Designing an antibody Fv against a Tox-PL-2 domain

How can one binding surface suit greasy side chains, charged groups and bare peptide backbone at once? This site on a Tox-PL-2 domain-containing protein from Cyanophyceae presents all three, across helices and loops. Covering a hydrophobic group usually pays, but covering a polar one costs energy unless a partner replaces the displaced water. All structures and binding outcomes here are computed, not measured.

Target sequence: MKYLTLKQKQYLAEIANSYANLQCVQCAVAIKNYLQLVGIQGKLITINTQADLDYRNCFLYDDSIGGDAISETGYHEGVMVIIDGIEIVFDNHHPQGVAKVEWLANFQFFGKIHLGQELIVIEENF

Starting antibody: VH: QVQLQESGPGLVKPSQTLSLTCSFSGFSSSTSSLSIGWIRQPSGKGLEWLAHIYGNDNKNYNPSLKSRLTISKDTSKNQVSLKITSVTAADTAVYFCARLRGFFSDFDSWGQGTLVTVSS VL: DIQMTQSTSSLSASVGDRVTITCRASQSAKYSFNWYQQKPGKAVKLLIYWLDILHSGVPSRFSGSGSGTDYTLTISSLQQEDFATYFCQQHYKGQSTFGQGTKLEIK

Modelled complex:
Amino acid sequence: MKYLTLKQKQYLAEIANSYANLQCVQCAVAIKNYLQLVGIQGKLITINTQADLDYRNCFLYDDSIGGDAISETGYHEGVMVIIDGIEIVFDNHHPQGVAKVEWLANFQFFGKIHLGQELIVIEENF
Amino acid sequence: QVQLQESGPGLVKPSQTLSLTCSFSGFSSSTSSLSIGWIRQPSGKGLEWLAHIYGNDNKNYNPSLKSRLTISKDTSKNQVSLKITSVTAADTAVYFCARLRGFFSDFDSWGQGTLVTVSS
Amino acid sequence: DIQMTQSTSSLSASVGDRVTITCRASQSAKYSFNWYQQKPGKAVKLLIYWLDILHSGVPSRFSGSGSGTDYTLTISSLQQEDFATYFCQQHYKGQSTFGQGTKLEIK
Repeated sequence: MKYLTLKQKQYLAEIANSYANLQCVQCAVAIKNYLQLVGIQGKLITINTQADLDYRNCFLYDDSIGGDAISETGYHEGVMVIIDGIEIVFDNHHPQGVAKVEWLANFQFFGKIHLGQELIVIEENF
Repeated sequence: QVQLQESGPGLVKPSQTLSLTCSFSGFSSSTSSLSIGWIRQPSGKGLEWLAHIYGNDNKNYNPSLKSRLTISKDTSKNQVSLKITSVTAADTAVYFCARLRGFFSDFDSWGQGTLVTVSS
Repeated sequence: DIQMTQSTSSLSASVGDRVTITCRASQSAKYSFNWYQQKPGKAVKLLIYWLDILHSGVPSRFSGSGSGTDYTLTISSLQQEDFATYFCQQHYKGQSTFGQGTKLEIK
């Protein structure tokens, strides 16, 4: 398994920092493409709040950031890479990466709080 | 148990800068995660949102007032400050600070308000 | 920009009445929509958030509803302590906007 160098981690952060709020798909694609170019394996992680169950589930929030919704469709993406034995996720709001456990724990949406719902999490190797 | 308290000058002369401070009391949470907004109310009028600052230091301003507003936080003092430059009589109001819940985008705890009068 | 219109500035009612306060948004948005109560000399109180969820400690006689651009706050049986001014508020893309307020007075 090939590991990220310090310079590659810095370039990943530059990629993630170039994407605004609500641009998670474009950010994830750009990070994935770079990792594939440099031969580093990872996972694309897709988050779904099941907005079909209640329209208010469309609005996804990240407690580590606060502020406005990071998704208005209930859909979000991040890219996971193993760094020093730890699953680290990068998205447009975490250019320096965040532990996958914390990344998932920080998501909030209406159904989680008021309806007892859980996130749907889908992982795809690349 | 979290309480918010506004402090301000009471009286400000036209063309000066109005400075307001929102203090956190009844603590136990880090103020670095606290999101605070400022809302004002002229006598007998409605509420007007001015600005807010999130726990991560991101800021939003009322676009009609943006050129005159500055919001900032000092986490070491448990304080959030608002400055309004070039004040006129139209800036006479009761000024409130309130906790912004980022997830719900509502103001769930409000201070008592502080009256600021711009004297002619 | 979003405008919030409470076309009724003042409303008279008696204790026990069912009261409806309306608010219209200039743009239909699926964002948080909230109601607040203000009494003279008192801190503003959050009543209802996310359209129809009662804030902690708010009596069940209060309810919220609406869709599209039209929203209502309902008090099913008015109590003496409910005479106050009521504001709607919406948050949209980092900006908060309040309605002008509706003053509920004793008739």

Numbering runs sequentially along each chain, without an antibody numbering scheme. Binder residues are marked VH or VL; all others belong to the target. Each design is compared with the current lead, initially the starting antibody.

1. Q: Do the replacements VH Tyr54 to Arg and VH Gly102 to Leu strengthen binding? A: No, predicted binding is far weaker, and both are dropped. In the lead, VH Tyr54 in CDR-H2 rests on target Gly67 and hydrogen-bonds to Asp68, while VH Gly102 in CDR-H3 grazes Tyr61 and Gly67. The variant has no reliable modelled placement. Losing the ring or crowding the target loop could be responsible.

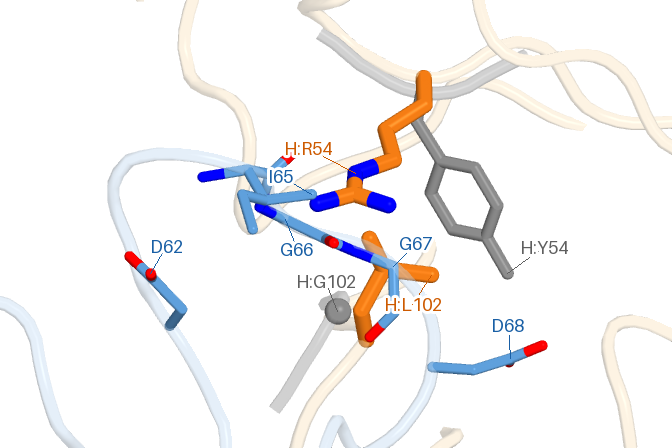
VH Tyr54 to Arg and VH Gly102 to Leu are laid onto the earlier pose near target Ile65 through Asp68, with old side chains gray, new ones orange and target residues blue. Each close-up shows one of several predicted models, with close polar atoms joined by dashes; the text counts only contacts that most of the models share.

2. Q: How do VH Tyr54 to Trp and VH Asn60 to Tyr alter the interaction? A: The predicted interaction is enhanced, and this becomes the current lead. VH Trp54 stays against Gly67 but gives up the hydrogen bond to Asp68. VH position 60, also in CDR-H2, only brushes Asp68 before and after. Elsewhere, VH Ser32 gains a hydrogen bond to the Ser64 backbone, VH Ser33 meets Asp63, and VL Ile53 meets His114. A broader ring may cover the glycine backbone better, though neither replacement can be credited alone.

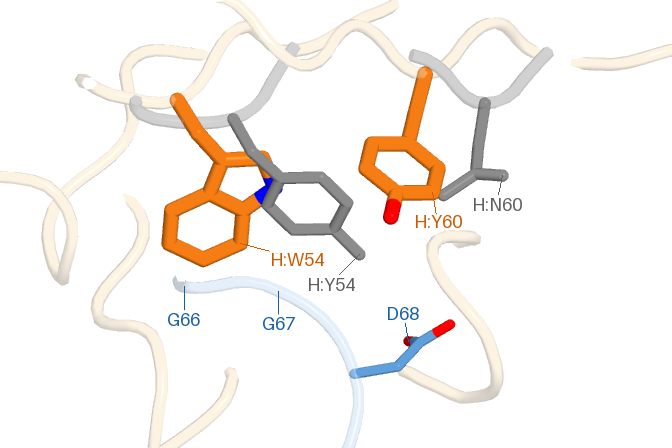
VH Tyr54 to Trp and VH Asn60 to Tyr appear with target Gly66, Gly67 and Asp68.

3. Q: Suppose we change VL Lys30 to Arg. Would that be an upgrade? A: No, the prediction is more of a wash, and the lead stands. The CDR-L1 lysine skims Phe59; arginine skims Tyr55 and Cys58 as well, and the VH Ser32 bond to Ser64 is lost. Exchanging positive side chains probably matters little where contact is so light.

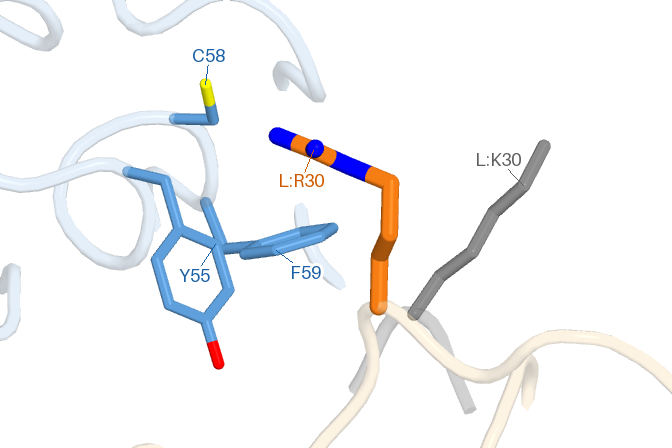
VL Lys30 to Arg appears with target Tyr55, Cys58 and Phe59.

4. Q: Is VH Phe103 to Pro favourable or unfavourable for binding? A: Strongly unfavourable in the prediction, so phenylalanine stays. Its ring extends from CDR-H3 to Tyr61, Gln108, Phe109 and Ile113, whereas the proline design yields no dependable complex. Proline probably cannot fill this largely hydrophobic patch, and it may also distort the loop.

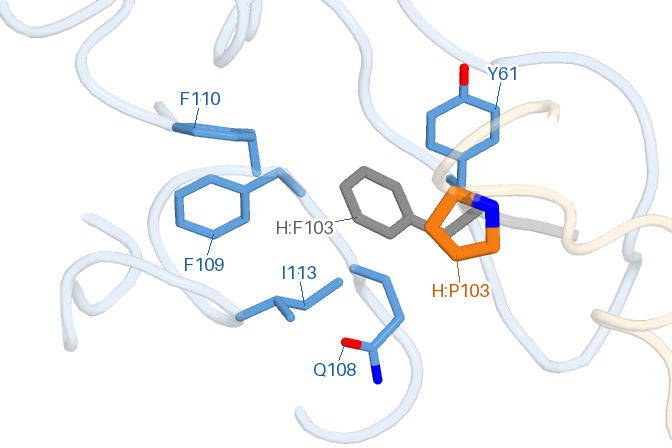
VH Phe103 to Pro appears with target Tyr61, Gln108, Phe109, Phe110 and Ile113.

5. Q: Does VL Lys93 to Arg strengthen binding? A: Yes, predicted binding strengthens, and the replacement joins the lead. The CDR-L3 lysine hydrogen-bonds to Asp68 through its backbone. Arginine instead forms a salt bridge with Glu72, while VL His91 gains a hydrogen bond to Asp68. Arginine's long reach and broad charged tip may help the loop engage both acids.

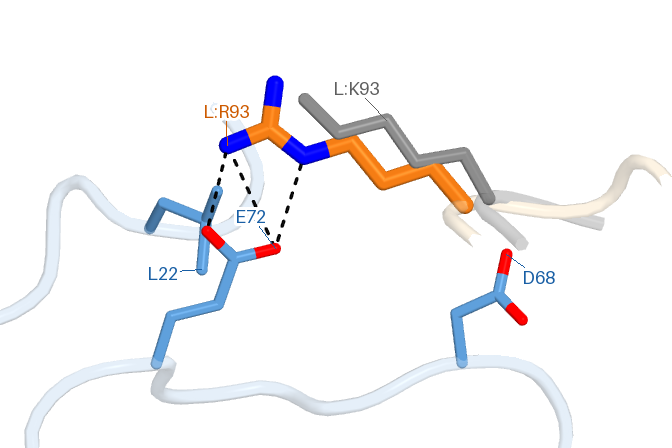
VL Lys93 to Arg appears with target Leu22, Asp68 and Glu72.

6. Q: How does VH Trp54 to Pro alter the interaction? A: The modelled interaction is greatly diminished, so tryptophan stays. In the current lead it lies across Gly66 and Gly67; proline hardly reaches these or Ile65. VH Ser32 and VH Asn56 also lose their hydrogen bonds to the target backbone, and new contacts with Ile113 and Phe59 do not compensate. The flat ring seems to help seat neighbouring residues against this loop.

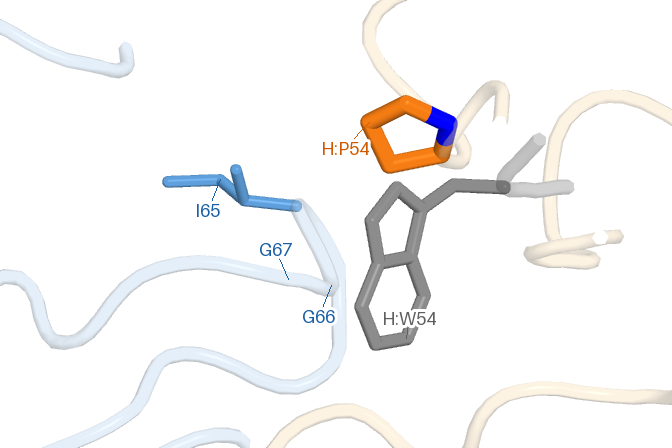
VH Trp54 to Pro appears with target Ile65, Gly66 and Gly67.

7. Q: Would VL Gly94 to Glu be an upgrade? A: No, computed binding is about the same, and glycine stays. This CDR-L3 position keeps its backbone hydrogen bond to Asp68. Glutamate adds contact with Gly67 and Asp68, plus a bond to the Asp68 backbone. Placing one acid beside another may cancel the benefit.

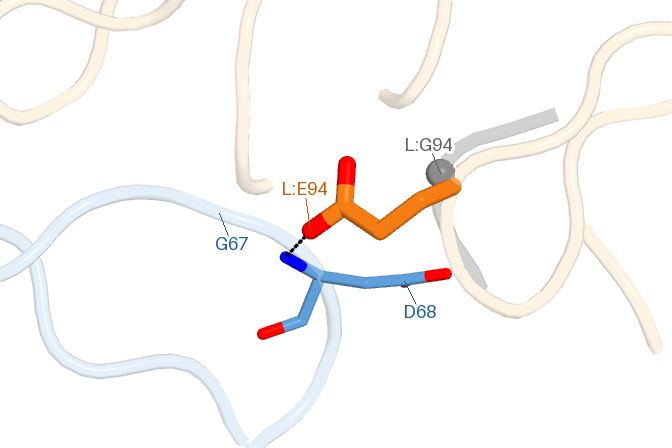
VL Gly94 to Glu appears with target Gly67 and Asp68.

8. Q: Are VH Ser32 to Arg and VL Tyr49 to Arg together favourable or unfavourable? A: Unfavourable, as modelled, and neither is kept. In CDR-H1, VH Arg32 preserves the bond to the Ser64 backbone but loses contact with Ile65. In the framework, VL Tyr49 leans on His114, which arginine scarcely touches. VH Phe104 gains contact with Ile113 and His114, apparently too little to compensate. Either replacement could cause the decline.

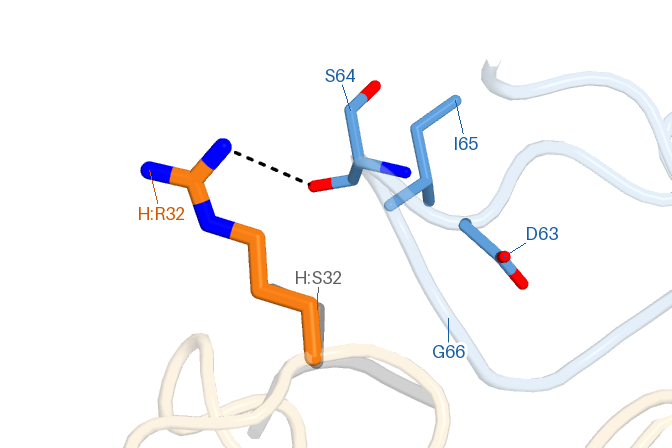
VH Ser32 to Arg appears with target Asp63 through Gly66.

9. Q: Does VL Arg93 to His strengthen binding? A: No, binding is predicted to be far weaker, and arginine stays. The lead has a salt bridge to Glu72, while the variant cannot be placed with confidence. Histidine is shorter and mostly uncharged at neutral pH, so it probably cannot sustain that pairing.

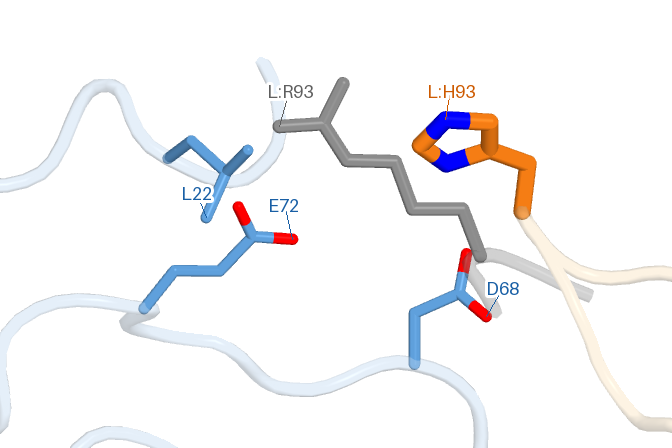
VL Arg93 to His appears with target Leu22, Asp68 and Glu72.

10. Q: How do VH Ser32 to Val and VL His91 to Met alter the interaction? A: The predicted interaction is sharply diminished, and both are discarded. Valine still touches Ser64, but lacks the hydroxyl that bonds to its backbone and loses contact with Ile65. In CDR-L3, methionine gives up histidine's bond to Asp68 and finds no stable partner. The lost hydrogen bonds plausibly explain the drop, though their shares are unknown.

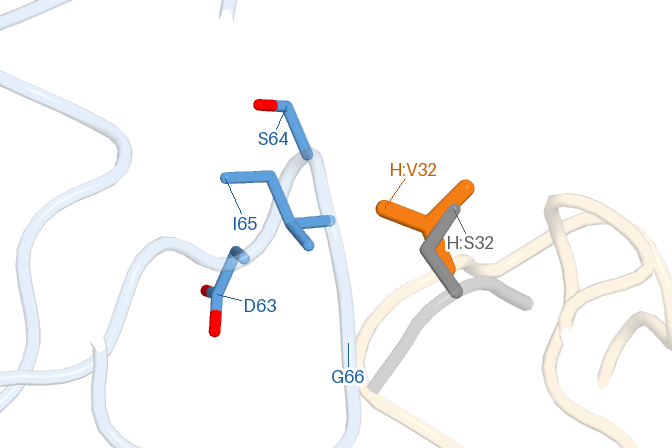
VH Ser32 to Val appears with target Asp63 through Gly66.

11. Q: Suppose we change VH Gly102 to Ser. Would that be an upgrade? A: Yes, a predicted upgrade, and it becomes the current lead. Where glycine only grazes the target, serine settles against Gly66 and hydrogen-bonds to the Gly67 backbone. VH Ser105 gains a bond to Tyr61, although VH Asn56 loses its bond to Ile65. A small polar side chain seems to fit here, which also agrees with possible crowding by leucine in design 1.

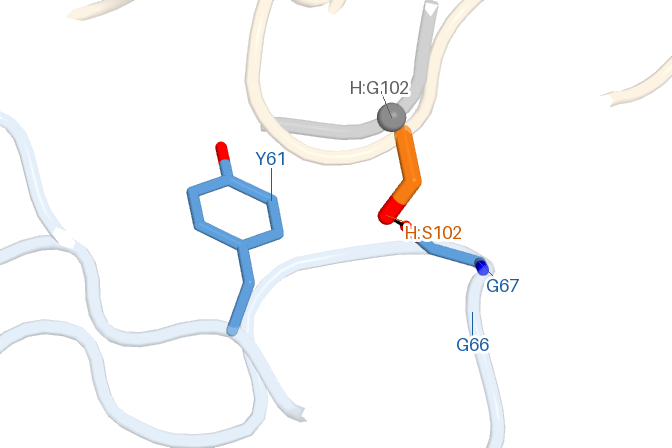
VH Gly102 to Ser appears with target Tyr61, Gly66 and Gly67.

12. Q: In this lead, is VH Phe103 to Pro favourable or unfavourable? A: Unfavourable by prediction, and the lead stands. Proline retains contact with Tyr61 and Ile113 and adds a backbone bond to Tyr61, but leaves Gln108, Phe109 and Phe110. VH Ser105 loses its bond, and the packing of VL Trp50 shifts from Arg56 and Phe59 to Ile113 and His114. The penalty is milder than in design 4, perhaps because the intervening replacements support the complex.

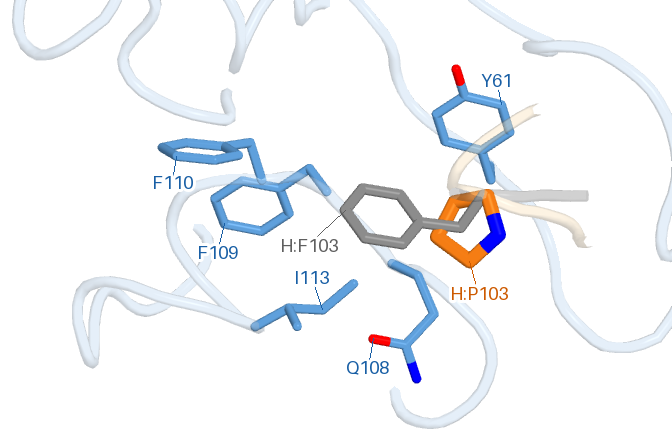
VH Phe103 to Pro appears with target Tyr61, Gln108, Phe109, Phe110 and Ile113.

13. Q: Do VH Trp54 to His and VL Arg93 to His strengthen binding? A: No, modelled binding is much weaker, and neither is kept. The original residues cover Gly67 and pair with Glu72, respectively; the variant gives no trustworthy arrangement. VL His93 is damaging alone in design 9, so this says little about VH His54.

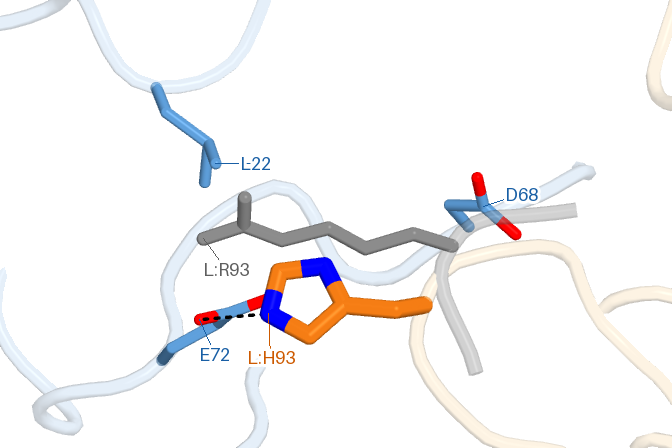
VL Arg93 to His appears with target Leu22, Asp68 and Glu72.

14. Q: How does VH Phe103 to Leu alter the interaction? A: The computed interaction is diminished, so phenylalanine stays. Leucine reaches Tyr61, Gln108, Phe109 and Ile113 but misses Phe110. VH Ser102 no longer rests on Gly66, and VH Ser105 and VL His91 lose their hydrogen bonds, though VH Tyr60 gains one to Asp68. The patch appears to reward aromatic size and shape beyond hydrophobicity alone.

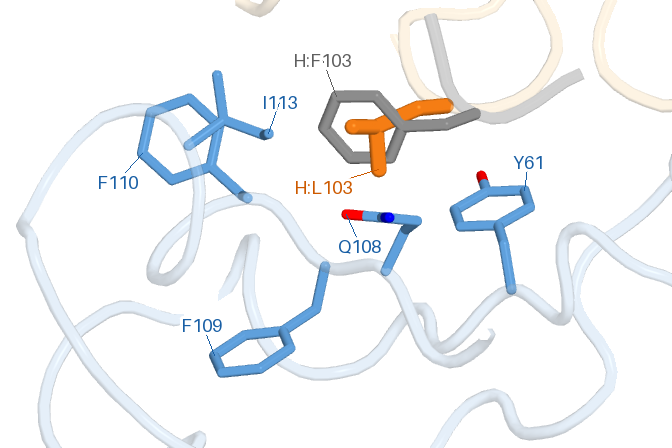
VH Phe103 to Leu appears with target Tyr61, Gln108, Phe109, Phe110 and Ile113.

15. Q: Would VH Trp54 to Tyr with VL Arg93 to Lys be an upgrade? A: No, a large predicted downgrade, and the lead stands. Tyrosine keeps contact with Gly67 and adds Asp68, and lysine keeps the Glu72 salt bridge, so these contacts do not explain the loss. However, VH Ser32 disengages from Ser64 and Ile65. Its Ser64 contacts also vanish in design 6, suggesting that tryptophan helps position it, although this pair does not isolate that effect.

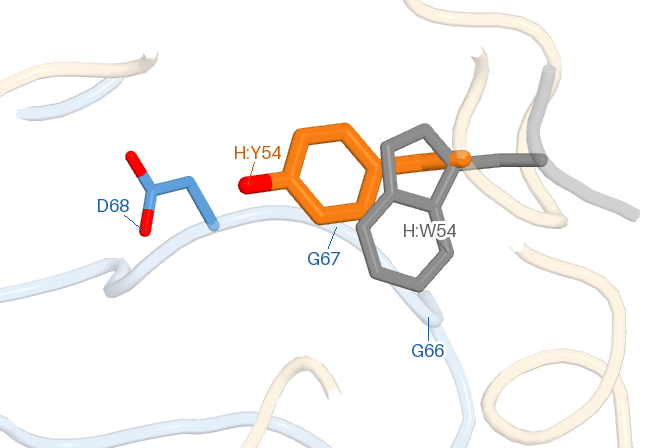
VH Trp54 to Tyr appears with target Gly66, Gly67 and Asp68.

The best overall is design 11, carrying VH Tyr54 to Trp, VH Asn60 to Tyr, VH Gly102 to Ser and VL Lys93 to Arg. It is predicted to bind far better than the starting antibody, with a confidently modelled interface.

Final antibody: VH: QVQLQESGPGLVKPSQTLSLTCSFSGFSSSTSSLSIGWIRQPSGKGLEWLAHIWGNDNKYYNPSLKSRLTISKDTSKNQVSLKITSVTAADTAVYFCARLRSFFSDFDSWGQGTLVTVSS VL: DIQMTQSTSSLSASVGDRVTITCRASQSAKYSFNWYQQKPGKAVKLLIYWLDILHSGVPSRFSGSGSGTDYTLTISSLQQEDFATYFCQQHYRGQSTFGQGTKLEIK

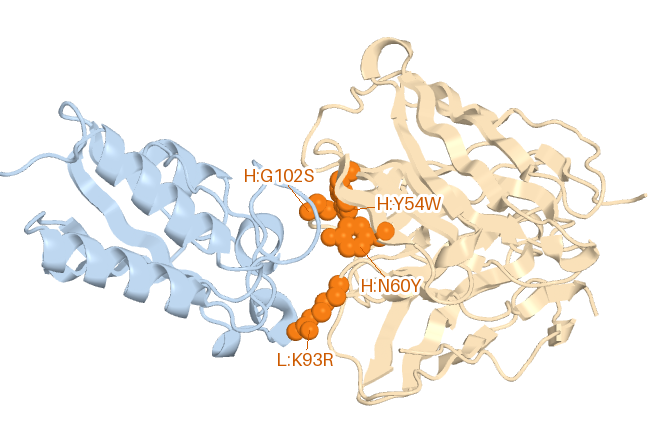
The final complex shows the target in pale blue and the binder in pale orange, with side chains that differ from the start as orange spheres.

What does this target want? The predictions favour aromatic rings in two places: VH Phe103 against the patch around Tyr61, Phe109 and Phe110, and VH Trp54 over Gly67. They favour small hydroxyl side chains along the target loop's backbone, at VH Ser102 and, less certainly, VH Ser32. For the acids, they favour VL Arg93 opposite Glu72, with VL His91 and the VL Gly94 backbone bonding to Asp68.

The modelled interface also uses VL Tyr31 and VL Trp50 against Phe59, VL Asp52 paired with Arg56, VL Tyr49 and VL Ile53 against His114, and VL Tyr92 bonding to Glu72. None of these, nor VH Tyr60, is tested alone.

The predictions argue against proline at either VH aromatic position, leucine at VH 103 and histidine at VL 93. Paired replacements also suggest caution with bulk at VH 102 and with nonpolar residues in place of hydrogen-bond partners. Extra contacts alone, as with VL Arg30 or VL Glu94, bring no predicted gain.